Antibody substitutions against a Catovirus ubiquitin-conjugating enzyme

The target was a ubiquitin-conjugating enzyme E2 from Catovirus, possibly a single domain of it. The site ran from the end of an early helix, through a loop and across neighbouring strands, to the edge of a later helix. All structures and outcomes here were computed, and none was measured.

Target: MIPRNIQLIDELEESMKGKYGEVSFGVLDNDITLTNWQGSIITNKGDIIEFTFVCEMNYPMTPPKITFNINNQNNYITKICLNDGTLKNDVKEKLDWKSNHTIGEYLTRIKRMIDN

Starting antibody Fv: VH: QVQLQQSDAELVKPGASVKISCKASGYNLTFLSIHWVKQKPEQGLEWIGYINPFNGNAKYNEKFKGKATLTADKSSSTAYMQLNSLTSEDSAVYFCKMSILRYWGQGTTLTVSS VL: DIVMTQSQKFMSTSLGNRVSVTCKASQNINDYLAWFQQKPGQSPKTLIYSAKYRASGVPDRFTGSGSGTDFTLTINNVQSEDLAEYFCQQAYSSPLTFGGGTKLEIK

In silico complex, binder last:
Amino acid sequence: MIPRNIQLIDELEESMKGKYGEVSFGVLDNDITLTNWQGSIITNKGDIIEFTFVCEMNYPMTPPKITFNINNQNNYITKICLNDGTLKNDVKEKLDWKSNHTIGEYLTRIKRMIDN
Amino acid sequence: QVQLQQSDAELVKPGASVKISCKASGYNLTFLSIHWVKQKPEQGLEWIGYINPFNGNAKYNEKFKGKATLTADKSSSTAYMQLNSLTSEDSAVYFCKMSILRYWGQGTTLTVSS
Amino acid sequence: DIVMTQSQKFMSTSLGNRVSVTCKASQNINDYLAWFQQKPGQSPKTLIYSAKYRASGVPDRFTGSGSGTDFTLTINNVQSEDLAEYFCQQAYSSPLTFGGGTKLEIK
């Protein structure tokens, strides 16, 4: 089993390398616990969707807990999230997080749902 | 509108140093890396490195360690690449790119001439 | 270092045709591959991420496929504006490396 923080540093490096294209993420406010994160998704139309997420202490057993910035008034978001910016339950069920998944893959699947 | 604007072309003498800038507008660099790429005519593309916005450290292609120094100024959304001890082998077009965008900077032509 | 090989340096085709640009990695890179387009006199732009995902604003006639060591960029219904050089790049391990490029000419 890879320790949580080693896995999270590795995933941060993958984002820095640009693997996920129009999905990117990084640590929020230099949080050394690697718990609080921020990210962006660029839609097919070029709009920028901003969000934060929390990686709990048992990550990767639980998925990143995402909160979208709904102040941007982005119509794309309403089909995947609730009024508080969190993902709808049926969206979480379709994503079906597993402990061998990665943040970047998870966010990429969300981008595809936003774009479709 | 998101853009990457690079500094103007440079004509310099061997042995000098140059600092090329890459300013992002319409987007925040707080958590994004900027990559730098070298292109010589007829020789393709070489990756130089990127800067990690979390800890401020750069990752370099070993070929460019000692040649290139990458920095960033988050308050101005500007990344920099300094090239030292210039020779004619450093004459090239240098591009910056964000990890997240399809667009690259417009390129900065460096000519090292005696 | 991972060597990226684009064995086709030049390709020529006609409008409306389908062309395939290939890229081979010297070792398994999973799907950590991007495709770039550089038109004459212009800077590159990214077409494809993670082997198969189109960047925003890229026409759907561009498709990417492959994994492991063998990758293909396919251009369907080639248009005059597709005159460009096409590069692959791996992001699996440092140093990140590019293929040598494939120049597409349109008759």
């Amino acid at each position: 089993m890879i320790p949580r923080n080693i896995q999270l540093i590795d995933e941060l490096e993958e984002s820095m390398k640009g693997k996920y294209g129009e999905v990117s993420f990084g640590v929020l406010d230099n949080d050394i616990t690697l718990t609080n994160w921020q990210g962006s998704i660029i839609t097919n139309k070029g709009d920028i969707i901003e969000f934060t997420f929390v990686c709990e202490m048992n990550y990767p057993m639980t998925p990143p807990k995402i909160t979208f910035n709904i102040n941007n008034q982005n119509n794309y978001i309403t089909k995947i999230c609730l009024n508080d910016g969190t993902l709808k339950n049926d969206v979480k069920e379709k994503l079906d997080w597993k402990s061998n998944h990665t943040i970047g893959e998870y966010l990429t699947r969300i981008k595809r749902m936003i774009d479709n | 509108q998101v853009q990457l604007q690079q500094s103007d072309a440079e004509l310099v003498k061997p042995g000098a140093s140059v600092k090329i800038s890459c300013k992002a507008s319409g987007y925040n660099l707080t958590f994004l890396s900027i990559h730098w790429v070298k292109q010589k005519p007829e020789q393709g593309l070489e990756w130089i490195g990127y800067i990690n916005p979390f800890n401020g450290n750069a990752k370099y292609n070993e070929k460019f360690k000692g040649k290139a120094t990458l920095t960033a100024d988050k308050s101005s959304s500007t990344a920099y690449m300094q090239l030292n001890s210039l020779t004619s082998e450093d004459s090239a077009v240098y591009f910056c790119k964000m990890s997240i965008l399809r667009y690259w900077g417009q390129g900065t032509t460096l000519t090292v001439s005696s | 270092d991972i060597v990226m090989t684009q064995s086709q340096k030049f390709m020529s085709t006609s409008l409306g045709n389908r062309v395939s640009v290939t890229c081979k990695a010297s070792q398994n890179i999973n799907d950590y591959l991007a495709w770039f387009q550089q038109k004459p006199g212009q800077s590159p732009k990214t077409l494809i991420y993670s082997a198969k995902y189109r960047a925003s604003g890229v026409p759907d006639r561009f498709t990417g496929s492959g994994s492991g060591t063998d990758f293909t960029l396919t251009i369907n219904n080639v248009q005059s504006e597709d005159l460009a050089e096409y590069f692959c790049q791996q992001a699996y391990s440092s140093p990140l490396t590019f293929g040598g490029g494939t120049k597409l000419e349109i008759k």

H: and L: mark the heavy and light chains, each numbered sequentially rather than by an antibody scheme, and unprefixed residues are the target's. Each round was compared with the parent sequence, the best design so far.

Round 1 combined S to G at position H:99 (CDR-H3) with Y to F at position L:32 (CDR-L1), and the predicted effect was negative. H:S99 had only grazed the surface around M16, while L:Y32 lay against K19. The variant had no reliable pose, so the cause stayed unclear.

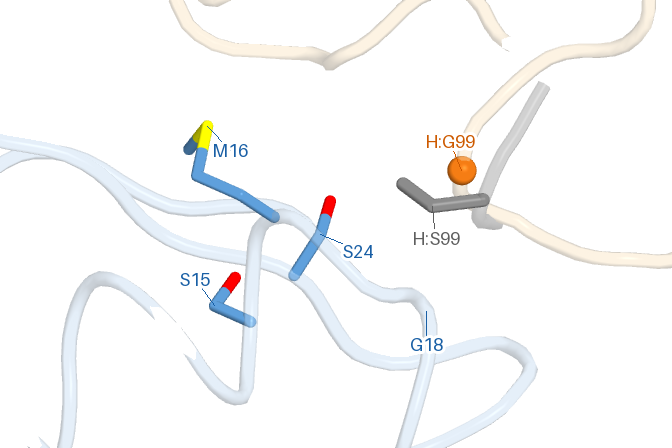
S to G at H:99 near S15, M16, G18 and S24, with the old side chain gray, the new one orange and target residues blue. In every panel, a dashed line is a polar contact in that particular model; the text goes by what most predictions agree on, which may be fewer bonds.

Round 2, Y to D at position L:49 (framework) and Y to N at position L:53 (CDR-L2), gave a poorer predicted binder. L:Y49 had rested on G21 and E22, whereas the aspartate put a negative charge near E22, probably repelling it. The shorter L:N53 lost the tyrosine's hydrogen bond and packing with R112.

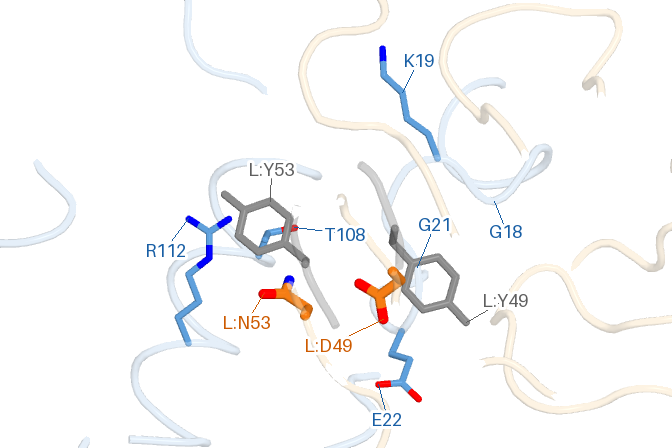
Y to D at L:49 and Y to N at L:53, with G21, E22 and R112.

In round 3, Y to H at position H:50 (CDR-H2) had a strongly negative predicted effect. The tyrosine had hydrogen-bonded to E13 and leaned on M16. A smaller, more polar ring may have filled that space poorly, but no dependable pose emerged to show it.

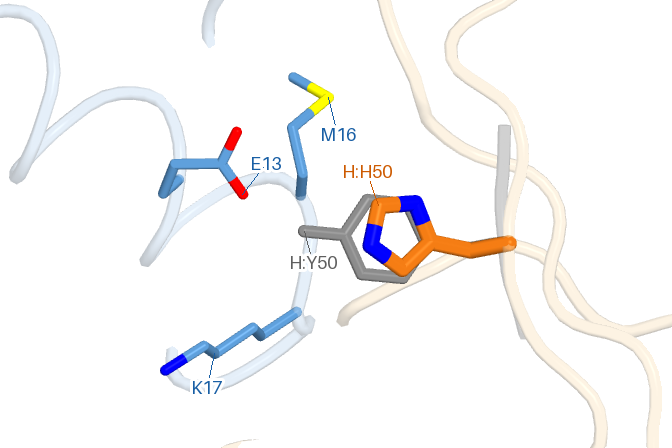
Y to H at H:50, superimposed on the earlier pose, with E13, M16 and K17.

Round 4 tried L to F at position L:96 (CDR-L3), which was expected to be a much weaker binder. The leucine had just brushed K17. The variant could not be placed with confidence, so crowding by the larger ring was only a guess.

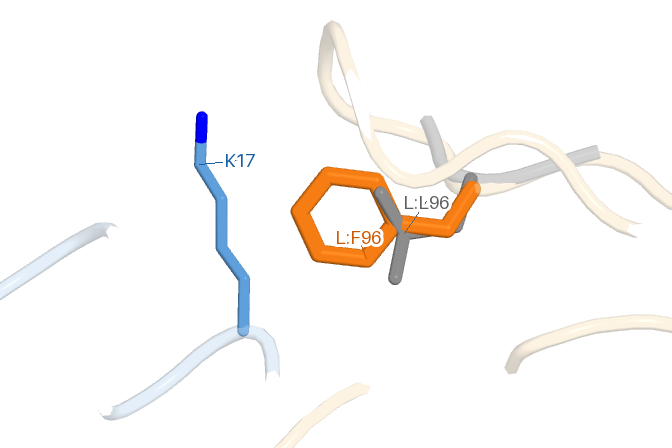
L to F at L:96, beside K17.

Round 5 paired F to Q at position H:31 (CDR-H1) with S to T at position L:94 (CDR-L3). The predicted effect was positive, and both were carried forward. H:F31 had covered F25, G26, Q38 and G39; glutamine kept Q38 and hydrogen-bonded to S40, plausibly suiting these partly polar strands. L:T94, with an extra methyl group, packed against K17, where serine had made no lasting contact. Either could have been responsible.

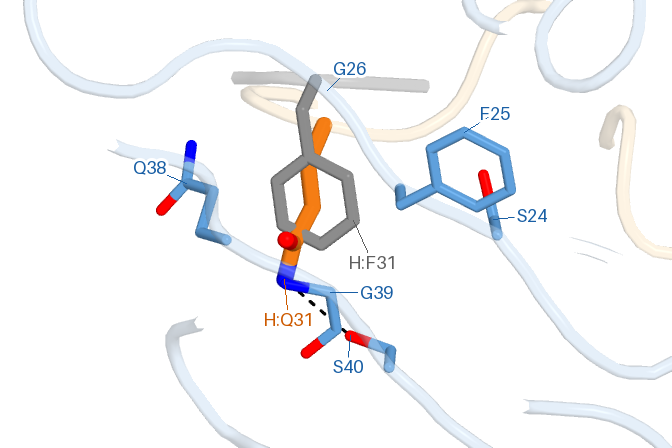
F to Q at H:31, with F25, G26, Q38, G39 and S40.

Round 6 brought F to Y at position H:54 (CDR-H2) and S to Y at position L:56 (CDR-L2). This much better predicted binder became the parent sequence. H:F54 had packed on V27 and D29, while tyrosine, with its added hydroxyl, hydrogen-bonded to D29 and its backbone. L:Y56 gave up serine's side-chain hydrogen bonds but kept the backbone bond to E22 and spread over E22, I42, N44 and G46. H:Q31 also reached F25 and the V27 backbone. The credit could not be divided.

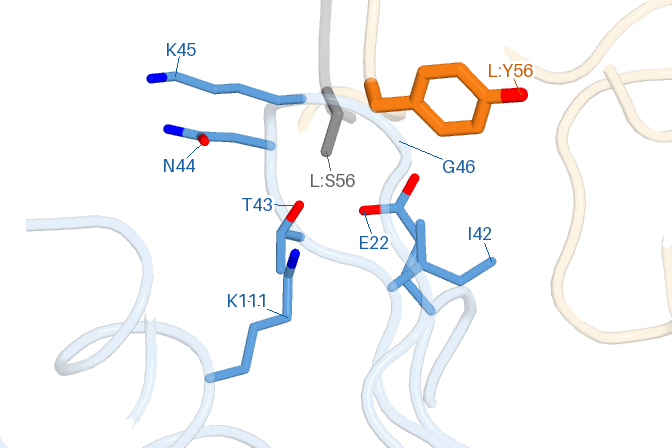
S to Y at L:56, with E22, I42, N44 and G46.

For round 7, L to I at position H:101 (CDR-H3) and R to P at position L:54 (CDR-L2), the predicted effect was negative. Isoleucine, branched nearer the backbone, mostly lost leucine's contact with I42. L:54 hardly met E22 before or after, though proline may have strained its loop. H:Q31 and H:Y54 also lost contacts.

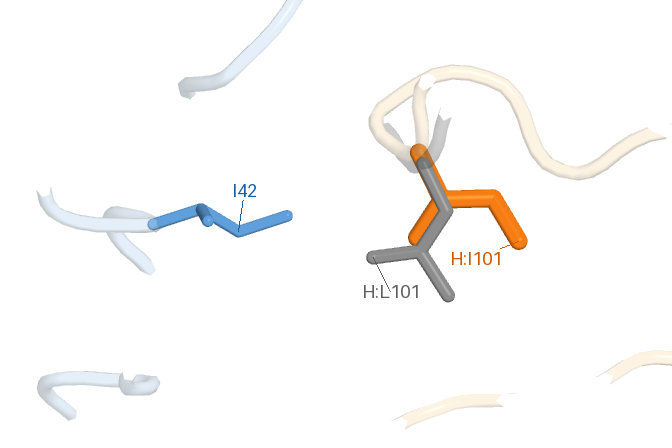
L to I at H:101, beside I42.

Round 8 made Y to K at position H:54 and I to P at position H:100 (CDR-H3), and a far weaker binder was expected. Despite its opposite charge, lysine did not replace the hydrogen bonds to D29. Proline kept I42 but lost isoleucine's contacts with G21 and S24. A new salt bridge between H:R102 and E22 apparently could not compensate.

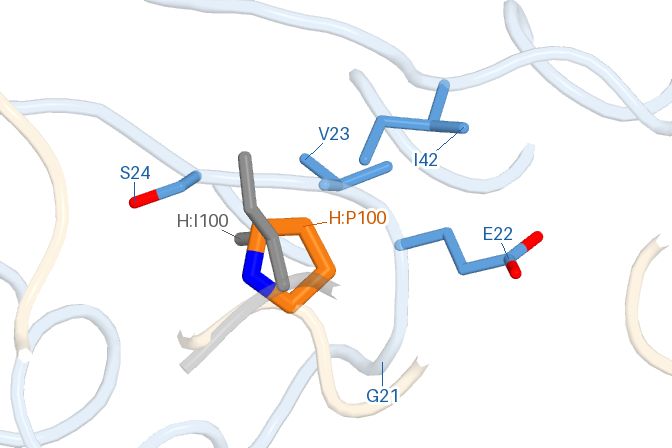
I to P at H:100, with G21, S24 and I42.

Round 9, Y to F at position H:50 and N to I at position H:55 (CDR-H2), produced a poorer predicted binder. H:Y50 by now packed on both M16 and K17, and without the hydroxyl only M16 remained. H:I55 reached M16, where asparagine had merely skimmed N30, but H:Q31 lost its hold on F25, G26 and V27.

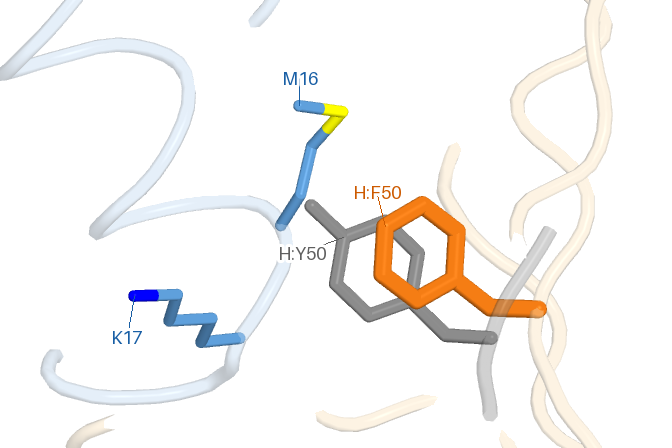
Y to F at H:50, with M16 and K17.

In round 10, T to R at position H:30 (CDR-H1) had a negative predicted effect. Arginine packed on Q38, which threonine had scarcely reached, while the distant hydrogen bond from L:Y32 to E14 disappeared. The local contacts did not explain the decline.

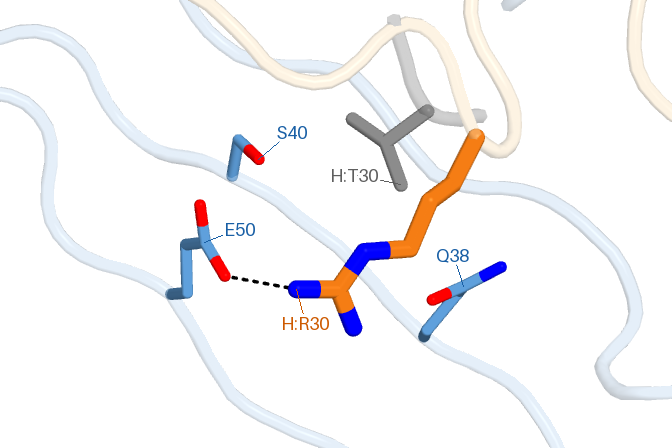
T to R at H:30, with Q38, S40 and E50.

Round 11 combined S to E at position L:50 (CDR-L2) with Y to M at position L:56, and the variant was expected to be a weaker binder. Glutamate traded serine's hydrogen bond to the K19 backbone for a salt bridge with R112. Methionine kept the backbone bond to E22 but packed only on G46, suggesting that this patch preferred a broad ring.

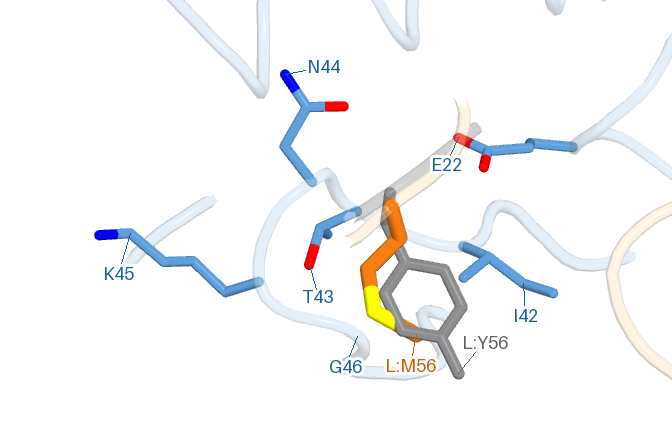
Y to M at L:56, with E22, I42, N44 and G46.

Round 12 introduced Y to R at position L:32 and S to Y at position L:93 (CDR-L3). The predicted effect was strongly negative. L:Y32 had hydrogen-bonded to E14 and packed on E14 and K19, while L:S93 had grazed K17. The pose shifted, and neither replacement held a steady contact. Arginine may have been unwelcome among the target's lysines, though the new tyrosine could also have interfered.

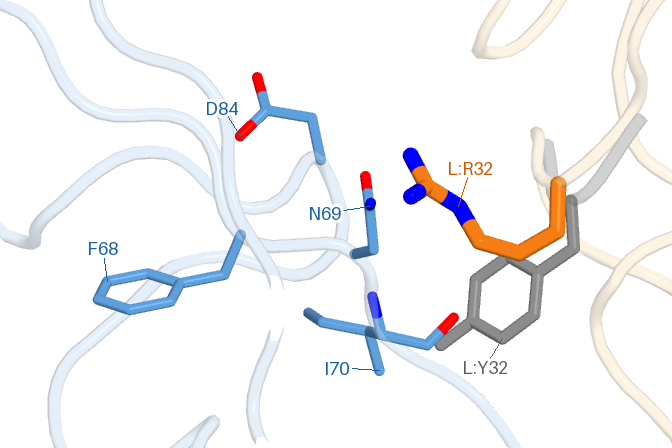
Y to R at L:32, with the designs superimposed and F68, N69, I70 and D84 drawn.

Round 13, Y to H at position H:54 and S to T at position L:50, yielded a much poorer predicted binder. Histidine, shorter than tyrosine, lost the hydrogen bonds to D29. Threonine kept a hydroxyl yet lost the bond to the K19 backbone, perhaps because its methyl group got in the way. H:Q31 also loosened from S24, F25 and G26.

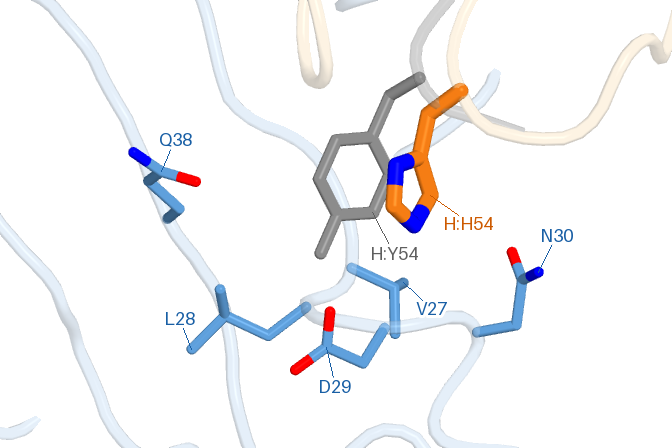
Y to H at H:54, with V27, D29 and N30.

Round 14 tested Y to L at position H:50 and N to L at position H:55, with a negative predicted effect. Like phenylalanine, H:L50 kept M16 but missed K17, consistent with a need for tyrosine's full reach. H:L55 stayed at the fringe, as asparagine had, and H:S33 lost its hydrogen bond to the M16 backbone.

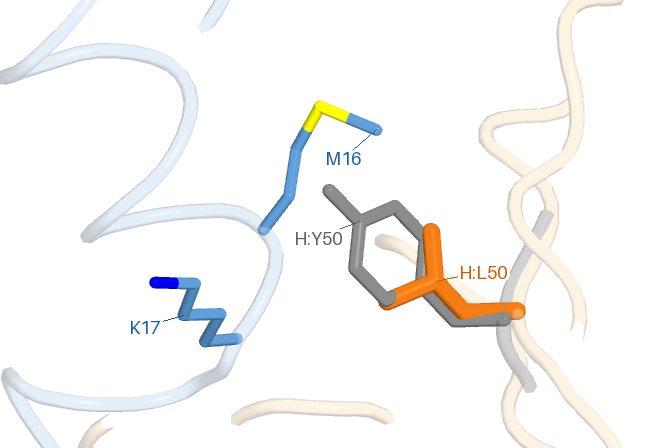
Y to L at H:50, with M16 and K17.

With S to I at position L:50 in round 15, a much weaker binder was expected. The hydrogen bond to the K19 backbone vanished, and the antibody took a different pose with isoleucine against N5. Every replacement here was larger than serine and lost that bond, suggesting a tight, polar spot.

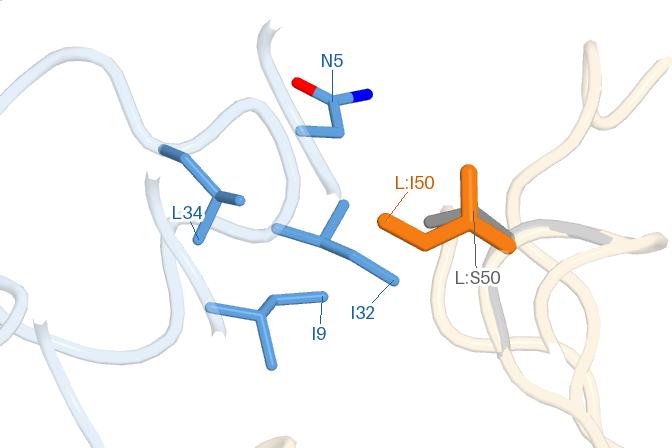
S to I at L:50, with the designs superimposed and N5, I9, I32 and L34 drawn.

Round 16 made T to K at position H:30 and Q to H at position H:31. Predicted binding was essentially unchanged, and the parent sequence stayed. Lysine gained packing on Q38. Histidine exchanged glutamine's hydrogen bonds with S24 and V27 for a bond to S40 and wider packing across the strands, possibly an even trade.

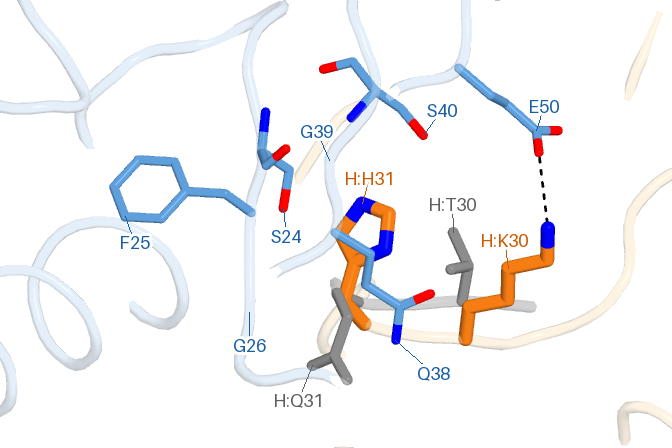
T to K at H:30 and Q to H at H:31, with S24, F25, G26, Q38 and S40.

Round 17, N to V at position H:52 (CDR-H2) and L to Y at position H:101, gave a poorer predicted binder. Valine still met M16 and tyrosine still met I42. Apart from H:Q31 leaving F25, the contacts offered little explanation.

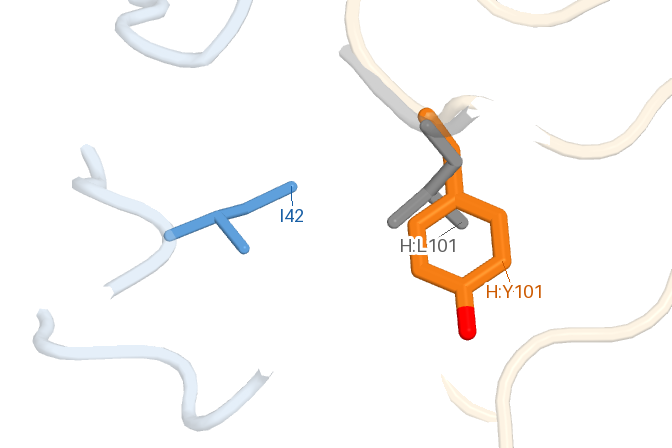
L to Y at H:101, beside I42.

In round 18, A to V at position L:91 (CDR-L3) had a positive predicted effect and was kept. Alanine had hardly reached K17 and K19, whereas valine packed on both, probably filling space along their hydrocarbon stems. L:S50 gained a further hydrogen bond to K19 and L:Y53 reached T108, although H:L101 lost its packing on I42.

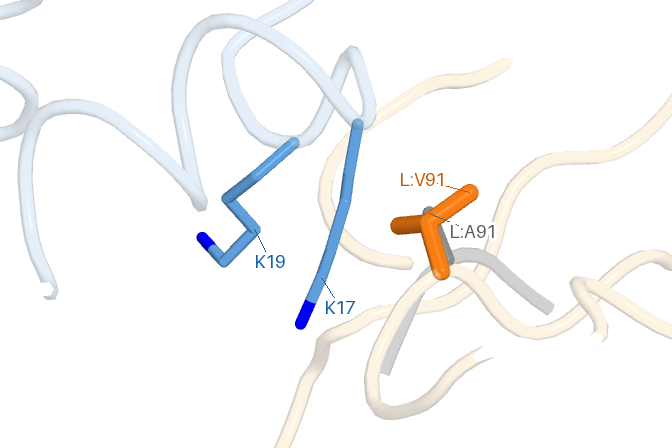
A to V at L:91, with K17 and K19.

That variant was the best overall, carrying H:Q31, H:Y54, L:Y56, L:V91 and L:T94. It had a confidently modelled interface and was expected to be a much stronger binder than the start.

Final sequence: VH: QVQLQQSDAELVKPGASVKISCKASGYNLTQLSIHWVKQKPEQGLEWIGYINPYNGNAKYNEKFKGKATLTADKSSSTAYMQLNSLTSEDSAVYFCKMSILRYWGQGTTLTVSS VL: DIVMTQSQKFMSTSLGNRVSVTCKASQNINDYLAWFQQKPGQSPKTLIYSAKYRAYGVPDRFTGSGSGTDFTLTINNVQSEDLAEYFCQQVYSTPLTFGGGTKLEIK

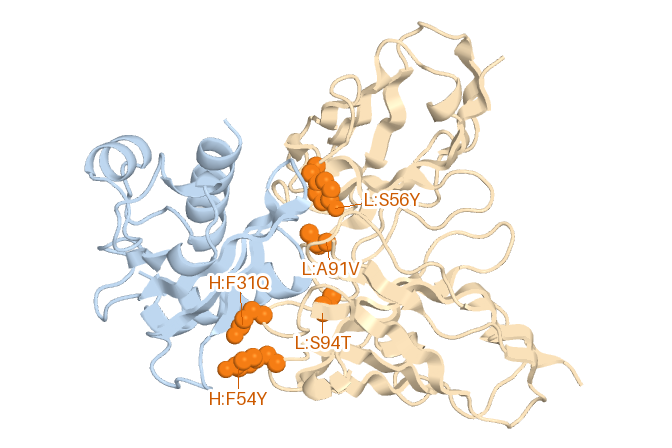
The final complex, with the target pale blue, the binder pale orange and substituted side chains as orange spheres.

The predictions favored a close fit around M16, K17 and K19: tyrosine at H:50, a small hydrogen-bonding serine at L:50, and compact hydrophobic valine and leucine at L:91 and L:96. Each was supported by a single substitution. Paired substitutions, which were less conclusive, favored tyrosines at H:54 for D29, L:56 for the patch around I42 and N44, L:32 for E14 and K19, L:49 for G21 and E22, and L:53 for R112. They also favored polar glutamine or histidine at H:31 and isoleucine at H:100 over the strands. H:Y27, H:S33 and H:H35 supplied hydrogen bonds, and H:K59 and L:D31 salt bridges, but none was varied.

The predictions argued against extra bulk at L:50 or L:96, an acid beside E22, and replacing the interface tyrosines. New salt bridges did not rescue variants that had given up close packing and hydrogen bonds.